User: A tryptophan sits in a loop at this site on the target, uracil-DNA glycosylase. What does a nanobody need to bind there?

Target sequence: MTTCKWFAVCPMRRYYEQGKLDQKWIENYCKGDNQNCQRYQMEENGEPHPDYMLPDGSLDESLKKNI

Starting nanobody: QVQLVESGGGLVQPGGSLRLSCAASGFTLDIDGGIYMGWFRQAPGQGLEAVAAIIDDGGSTYYADSVKGRFTISRDNSKNTLYLQMNSLRAEDTAVYYCAAFILDLDDDYMYRHYWGQGTLVTVSS

This is the structural model for those sequences.
């Protein structure tokens, strides 16, 4: 298992460290099947994407900052 | 406009040290939550590798295993500048080093955008 090259700068790492993200996302994607991570694919293509988009492409709006 | 300008690269002998700088403009390093900055490198014929990163919300740091204990990432918010102190350099550290910023765009549905510097070459050779 290799760690995703984008992990160091990914919001998923921050949210996990804050207790806002289930460990399963890190284990299954960031430290697992990186190639199937939608965030990874979009980073490789240079495509912008929301910071609240989960690795499977679904949106978790509970992660958005309160304004 | 967001701009990142690297400096400090050069030729150095194995065991030596260099300090890379990344001057940022168009944003401030102390913006509340939503900026990741880091250093990536690309050696000839190799893919891009994350070297070190820092988060704006508490100084949480990341280091690639290959550089732990030798490299230190830091920032000086008063100068809006990110640094990479590289010690005990090895031939394997030879690469173009890129500064990158990953910034949350609150005005565009929290889109996570990334910006890159031009790169600075570090050559470690006798």
């Amino acid at each position: 298992m290799t760690t995703c090259k984008w992990f160091a700068v990914c919001p998923m790492r921050r949210y996990y460290e804050q207790g806002k993200l289930d460990q399963k996302w890190i284990e299954n994607y960031c430290k697992g099947d990186n190639q199937n991570c939608q965030r990874y694919q979009m980073e490789e293509n240079g495509e912008p994407h929301p910071d609240y988009m989960l690795p499977d492409g679904s949106l978790d709006e509970s992660l958005k900052k309160n304004i | 406009q967001v701009q990142l300008v690297e400096s400090g690269g050069g030729l150095v002998q194995p065991g030596g040290s260099l300090r890379l700088s990344c001057a940022a403009s168009g944003f401030t390093l102390d913006i509340d939550g939503g900026i990741y900055m880091g250093w990536f490198r690309q050696a000839p014929g190799q893919g891009l590798e994350a070297v070190a990163a820092i988060i704006d919300d508490g100084g949480s740091t990341y280091y690639a295993d290959s550089v732990k204990g030798r490299f230190t990432i830091s920032r000086d918010n008063s100068k809006n500048t990110l640094y990479l102190q590289m010690n005990s350099l090895r031939a394997e550290d030879t690469a173009v080093y890129y500064c990158a910023a990953f910034i949350l765009d609150l005005d565009d549905d929290y889109m996570y955008r990334h910006y890159w510097g031009q790169g600075t070459l570090v050559t470690v050779s006798s």

Reply: The starting model places target Trp6 and Val9 against binder Phe40 and Phe102. CDR1 and CDR2 reach the target helix bearing Arg13, Arg14 and Glu17, while CDR3 follows the target loop from Pro48 to Tyr52. Numbering is sequential along each chain, not an antibody scheme. Every structure and effect here is computed, not measured.

User: What do the binder changes Ala53Val, Ser60Trp and Tyr112Val do together?

Reply: They are predicted to be neutral, so the parent sequence, the best so far, stays. Val53 adds target Val9, and Trp60 trades a hydrogen bond to target Arg13 for packing. Val112 loses the hydrogen bond to Val9 but keeps its backbone pairing with target His49. Gains and losses may cancel.

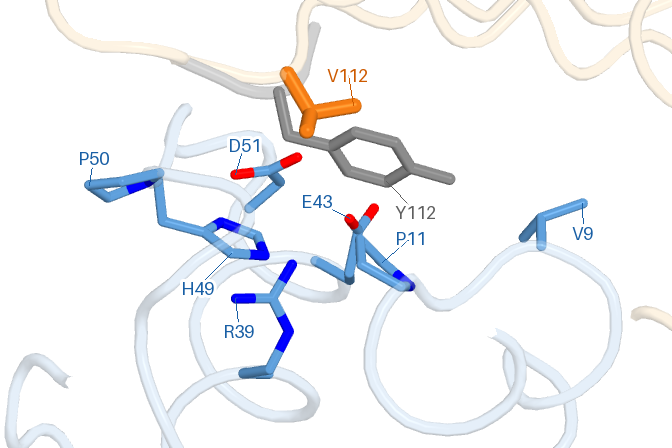
Tyr112Val, with the old side chain gray, the new one orange, and target residues including Val9, His49 and Asp51 blue. In every panel, a dashed line is a polar contact in that particular model; the text follows the consensus of the predictions, so the two can differ.

User: And Tyr36Lys with Met111Gln?

Reply: The pair is predicted to weaken binding. Tyr36 lay against target Val9 and Arg14, and Met111 against target Pro48, His49 and Pro50. Polar replacements may suit those surfaces less, but the mutant has no reliable placement to inspect.

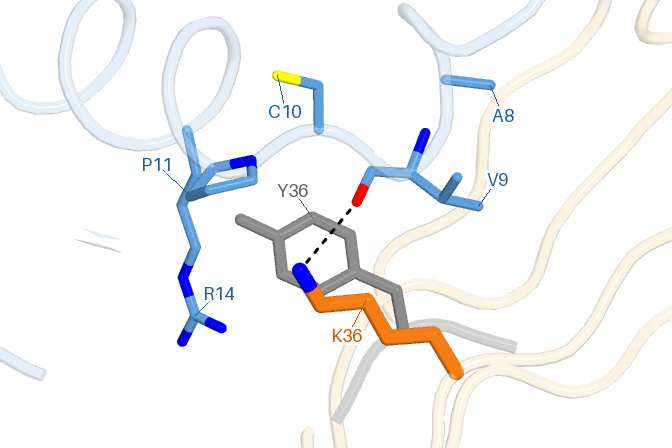
Tyr36Lys near target Val9 and Arg14.

User: What about Ile31Phe and Leu104Ile?

Reply: This mutant comes out ahead in the prediction and becomes the parent sequence. Binder position 31 makes no consistent contact either way. Leu104 touched target Asp51, whereas Ile104 meets target Pro11 and Arg14, plausibly better company for a hydrocarbon. Neither change can take sole credit.

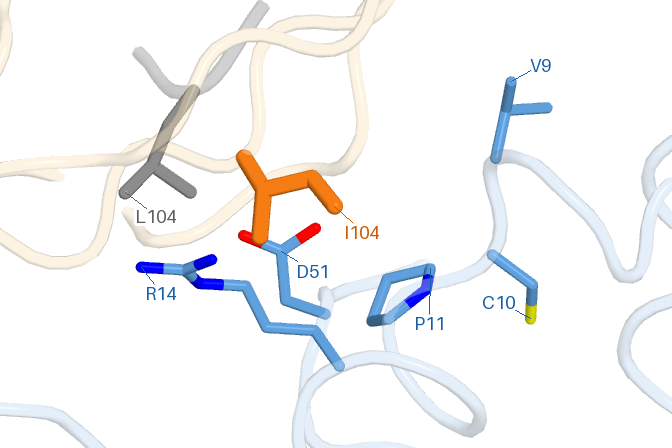
Leu104Ile near target Pro11, Arg14 and Asp51, with the old binder overlaid on the new pose.

User: Gly34Ser, Phe102Arg and Tyr112Arg?

Reply: They are predicted to be strongly deleterious, and no credible complex emerges. Gly34 only grazed target Arg14, but Phe102 covered target Trp6 and Val9, and Tyr112 hydrogen-bonded to Val9. Charge on that hydrophobic patch could be costly, though the three effects are entangled.

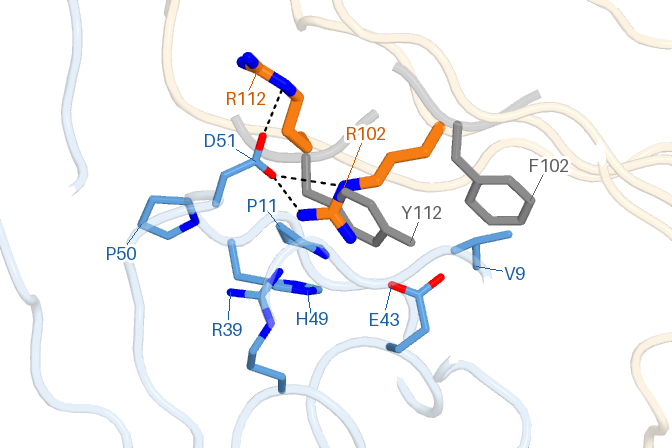
Tyr112Arg and Phe102Arg near target Val9, Glu43 and Asp51.

User: How do Tyr36Leu and Ile55Tyr fare?

Reply: They fall far behind in the prediction. Both original residues touched target Arg14, and Tyr36 also met target Val9. Packing against the helix may suffer, but the mutant's position is too uncertain to tell.

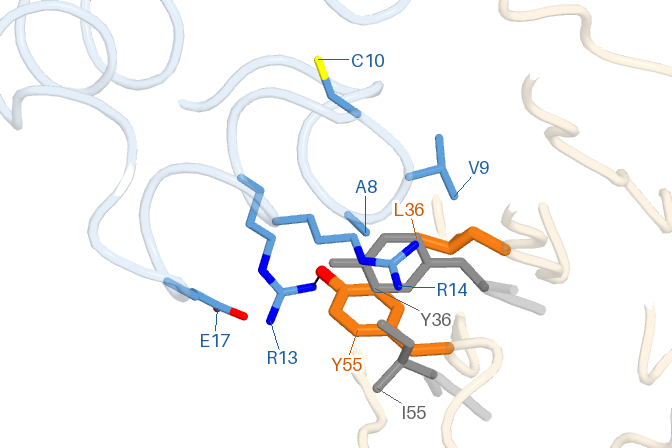
Tyr36Leu and Ile55Tyr near target Val9, Arg13 and Arg14.

User: And Ile104Glu with Met111Thr?

Reply: Binding is predicted to weaken sharply. Glu104 leaves target Pro11 and Arg14 and gains a salt bridge to target Lys65, but sits near target Asp51, which probably repels it. The shorter Thr111 keeps target Pro48 while losing His49 and Pro50.

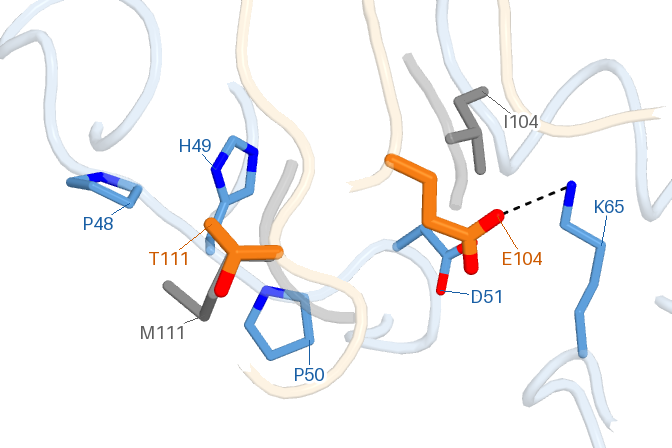
Ile104Glu and Met111Thr near target Pro48, Asp51 and Lys65, with the old binder overlaid on the new pose.

User: What happens with Phe102His, Ile104Leu and Leu106Pro?

Reply: That combination is predicted to be deleterious. The binder shifts, His102 loses the phenyl ring's packing on target Trp6 and Val9, and neither Leu104 nor Pro106 holds a lasting contact. Binder Tyr112 also loses its hydrogen bond to Val9.

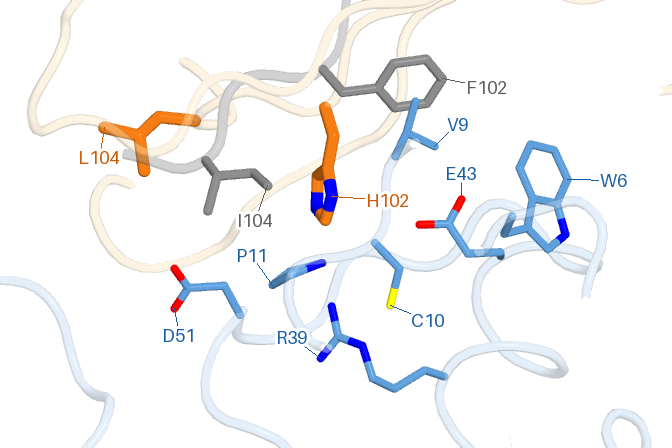
Phe102His and Ile104Leu near target Trp6, Val9 and Pro11.

User: Gly34Glu and Tyr110Leu?

Reply: The mutant comes out behind in the prediction. Glu34 only brushes the target. Leu110 retains the backbone pairing with target Asp51 and packing on target Tyr52 and Lys64, but loses a hydrogen bond to the backbone of target Lys65, which may contribute.

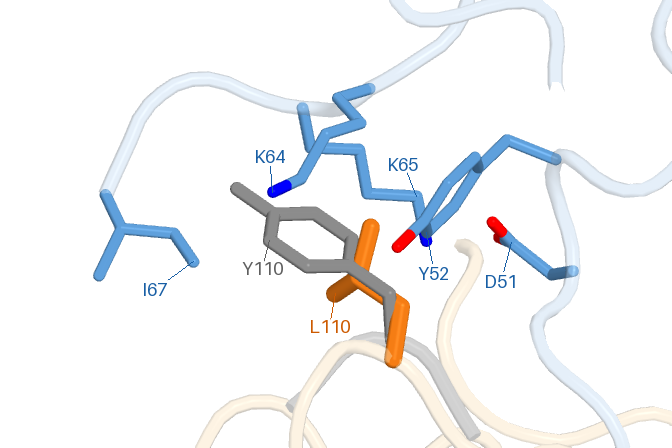
Tyr110Leu near target Asp51, Tyr52, Lys64 and Lys65.

User: What does Tyr36Asn do alone?

Reply: It is predicted to strengthen binding and is carried forward. Asn36 keeps target Val9 but releases target Arg14, and the binder repositions. Binder Asp56 gains a salt bridge to target Arg13, while binder Ser60 loses its hydrogen bonds to target Arg13 and Glu17. The benefit may come from this rearrangement.

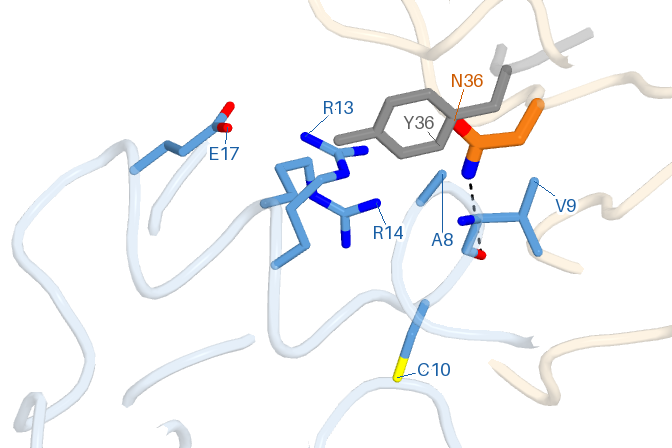
Tyr36Asn near target Val9, Arg13 and Arg14.

User: And Phe102Tyr?

Reply: This is predicted to weaken binding. The ring still meets target Trp6 and Val9 and adds a hydrogen bond to target Glu43, so the contacts do not explain the loss.

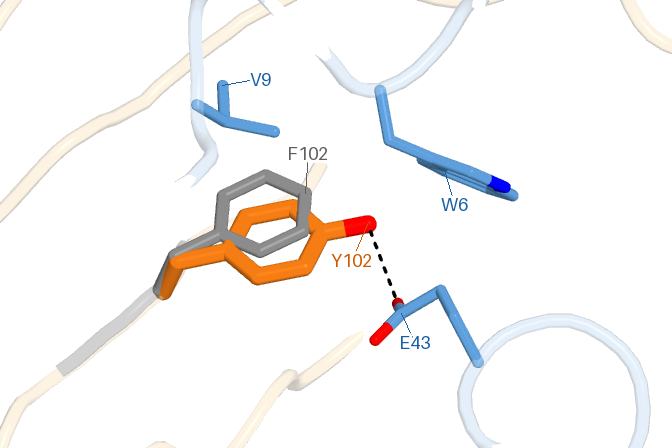
Phe102Tyr near target Trp6, Val9 and Glu43.

User: How about Asn36Ser?

Reply: Serine comes out behind in the prediction. It still touches target Val9, but binder Ile55 and Asp56 lose their contacts with target Arg13. Smaller size alone therefore seems not to explain asparagine's advantage.

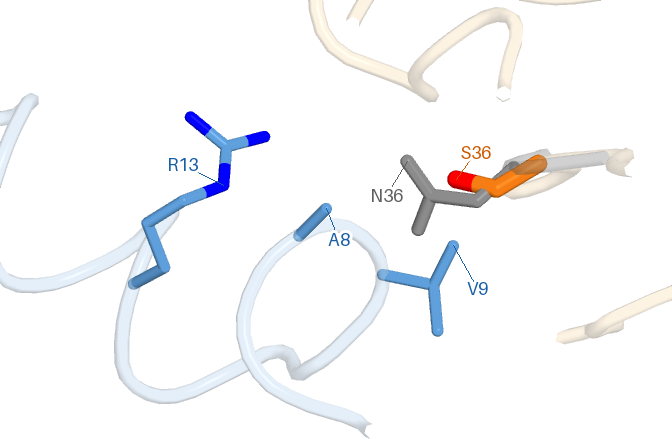
Asn36Ser near target Ala8, Val9 and Arg13.

User: Asp56Ser with Tyr112Phe?

Reply: Together they are predicted to weaken binding greatly, leaving no dependable model of the complex. Ser56 lacks the charge that paired with target Arg13 and Arg14, and Phe112 lacks the hydroxyl that bonded to the backbone of target Val9. Either loss could matter.

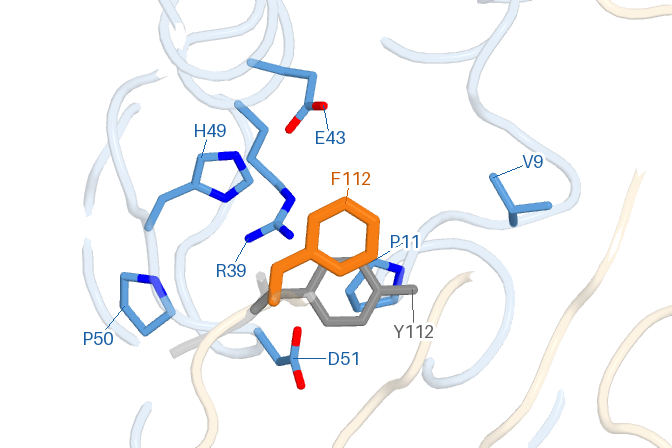
Tyr112Phe near target Val9, Pro11 and His49.

User: What of Asn36Tyr, Phe102Ala and Tyr112Arg?

Reply: They are predicted to be beneficial, and all three enter the parent sequence. Tyr36 spreads over target Val9, Cys10, Pro11 and Arg14, while Ala102 gives up target Trp6 and scarcely reaches Val9. Arg112 loses the hydrogen bond to Val9, keeps the backbone pairing with target His49 and forms a salt bridge with target Asp51. Arg112 also appeared beside Ser34 and Arg102 in a mutant that fell far behind, so its surroundings probably matter.

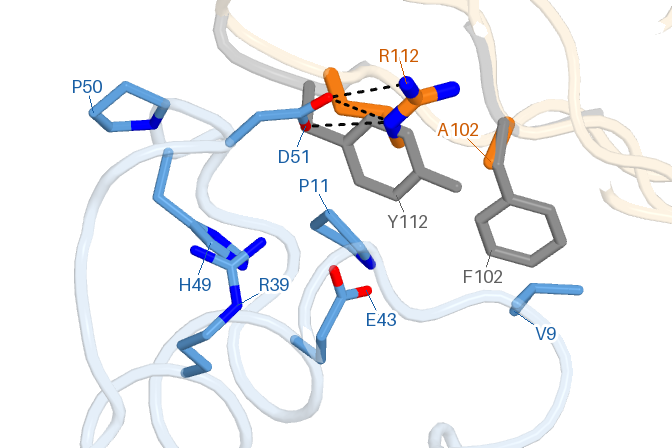
Tyr112Arg and Phe102Ala near target Val9, His49 and Asp51.

User: And Ser60Tyr with Asp109Trp?

Reply: The prediction puts them far behind, with no trustworthy placement. Ser60 hydrogen-bonded to target Arg13 and Glu17, and Asp109 engaged target Tyr52 and Lys64. Bulky rings may not fit these compact polar sites.

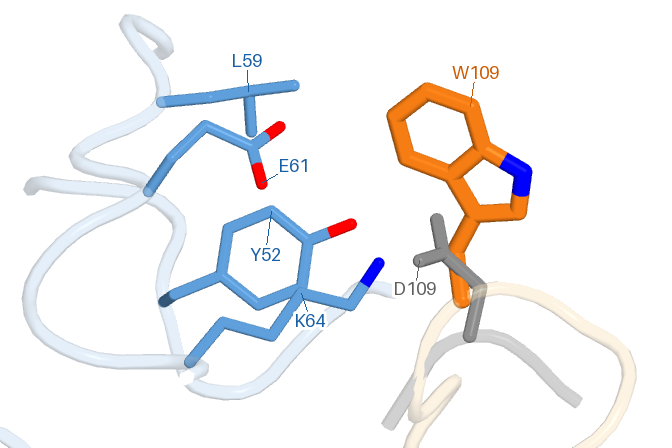
Asp109Trp near target Tyr52 and Lys64.

User: Tyr36Val, Tyr62Gly and Asp109Glu?

Reply: These are predicted to be highly deleterious. They remove one ring from target Val9 through Pro11 and another from target Phe7 and Ala8, and lengthen the acid facing target Lys64. Lost packing is a plausible cause, but the new contacts are unresolved.

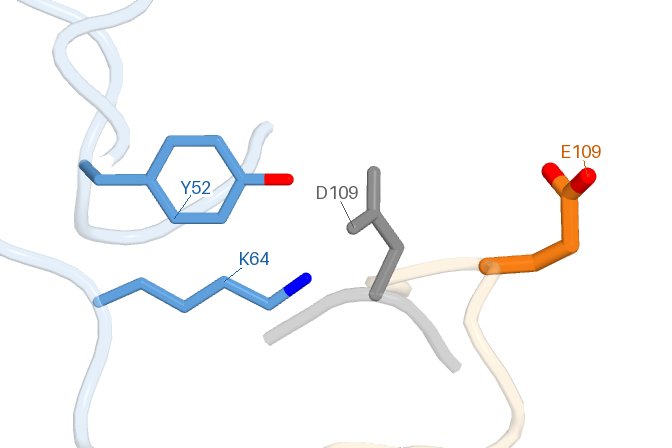
Asp109Glu near target Tyr52 and Lys64.

User: What does Ile55Tyr do by itself?

Reply: It is predicted to weaken binding severely. Ile55 lay against target Arg13 and Arg14, with a backbone hydrogen bond to Arg14. Tyr55 touches and hydrogen-bonds to Arg13 only, suggesting that the ring cannot settle against the helix as isoleucine does.

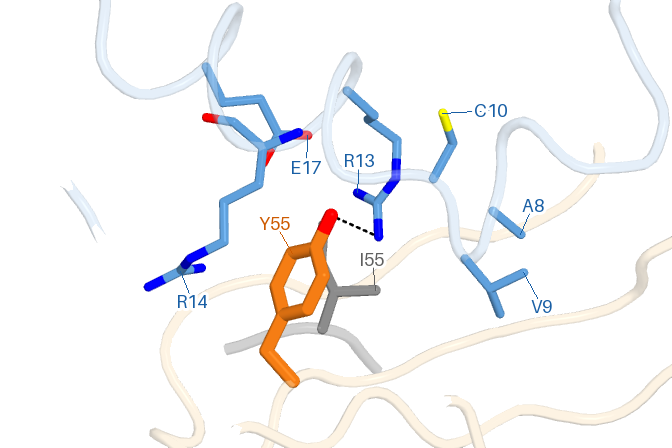
Ile55Tyr near target Arg13, Arg14 and Glu17.

User: And Asp109Ala?

Reply: Alanine comes out far behind in the prediction. It loses the hydrogen bond to target Tyr52 and the salt bridge to target Lys64, which suggests that the carboxylate anchors this part of CDR3.

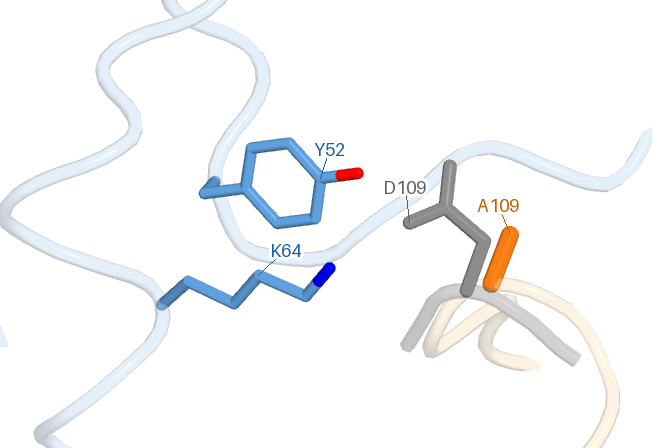
Asp109Ala near target Tyr52 and Lys64.

User: Which design is best overall, and what does this target want?

Reply: The best carries Ile31Phe, Phe102Ala, Leu104Ile and Tyr112Arg. It comes out far ahead of the start in the prediction, with a moderately confident interface.

Its sequence: QVQLVESGGGLVQPGGSLRLSCAASGFTLDFDGGIYMGWFRQAPGQGLEAVAAIIDDGGSTYYADSVKGRFTISRDNSKNTLYLQMNSLRAEDTAVYYCAAAIIDLDDDYMRRHYWGQGTLVTVSS

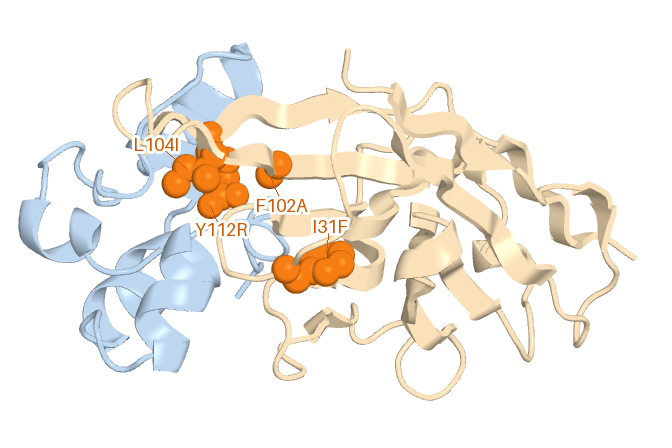
The final complex, with the target pale blue, the binder pale orange and side chains that differ from the start as orange spheres.

The predictions favor Asp109 facing target Tyr52 and Lys64, and Ile55 against the target's helical arginines, both supported by single changes. The best model also covers target Trp6 with framework Phe40 and Trp116, and places Tyr62 on target Phe7 and Ala8, Asp56 and Ser60 by the helix, and Tyr110 and Met111 along the target's Pro48 to Tyr52 loop.

Other preferences appear linked: Asn36 is favored alongside Phe102 and Tyr112, but Tyr36 with a small Ala102 and Arg112 reaching target Asp51 does better still. The predictions disfavor tyrosine at binder positions 55 and 102 and removal of the acid at 109. Less certainly, since other changes accompany them, they also disfavor arginine at 102, an acid at 104 and polar replacements for Met111.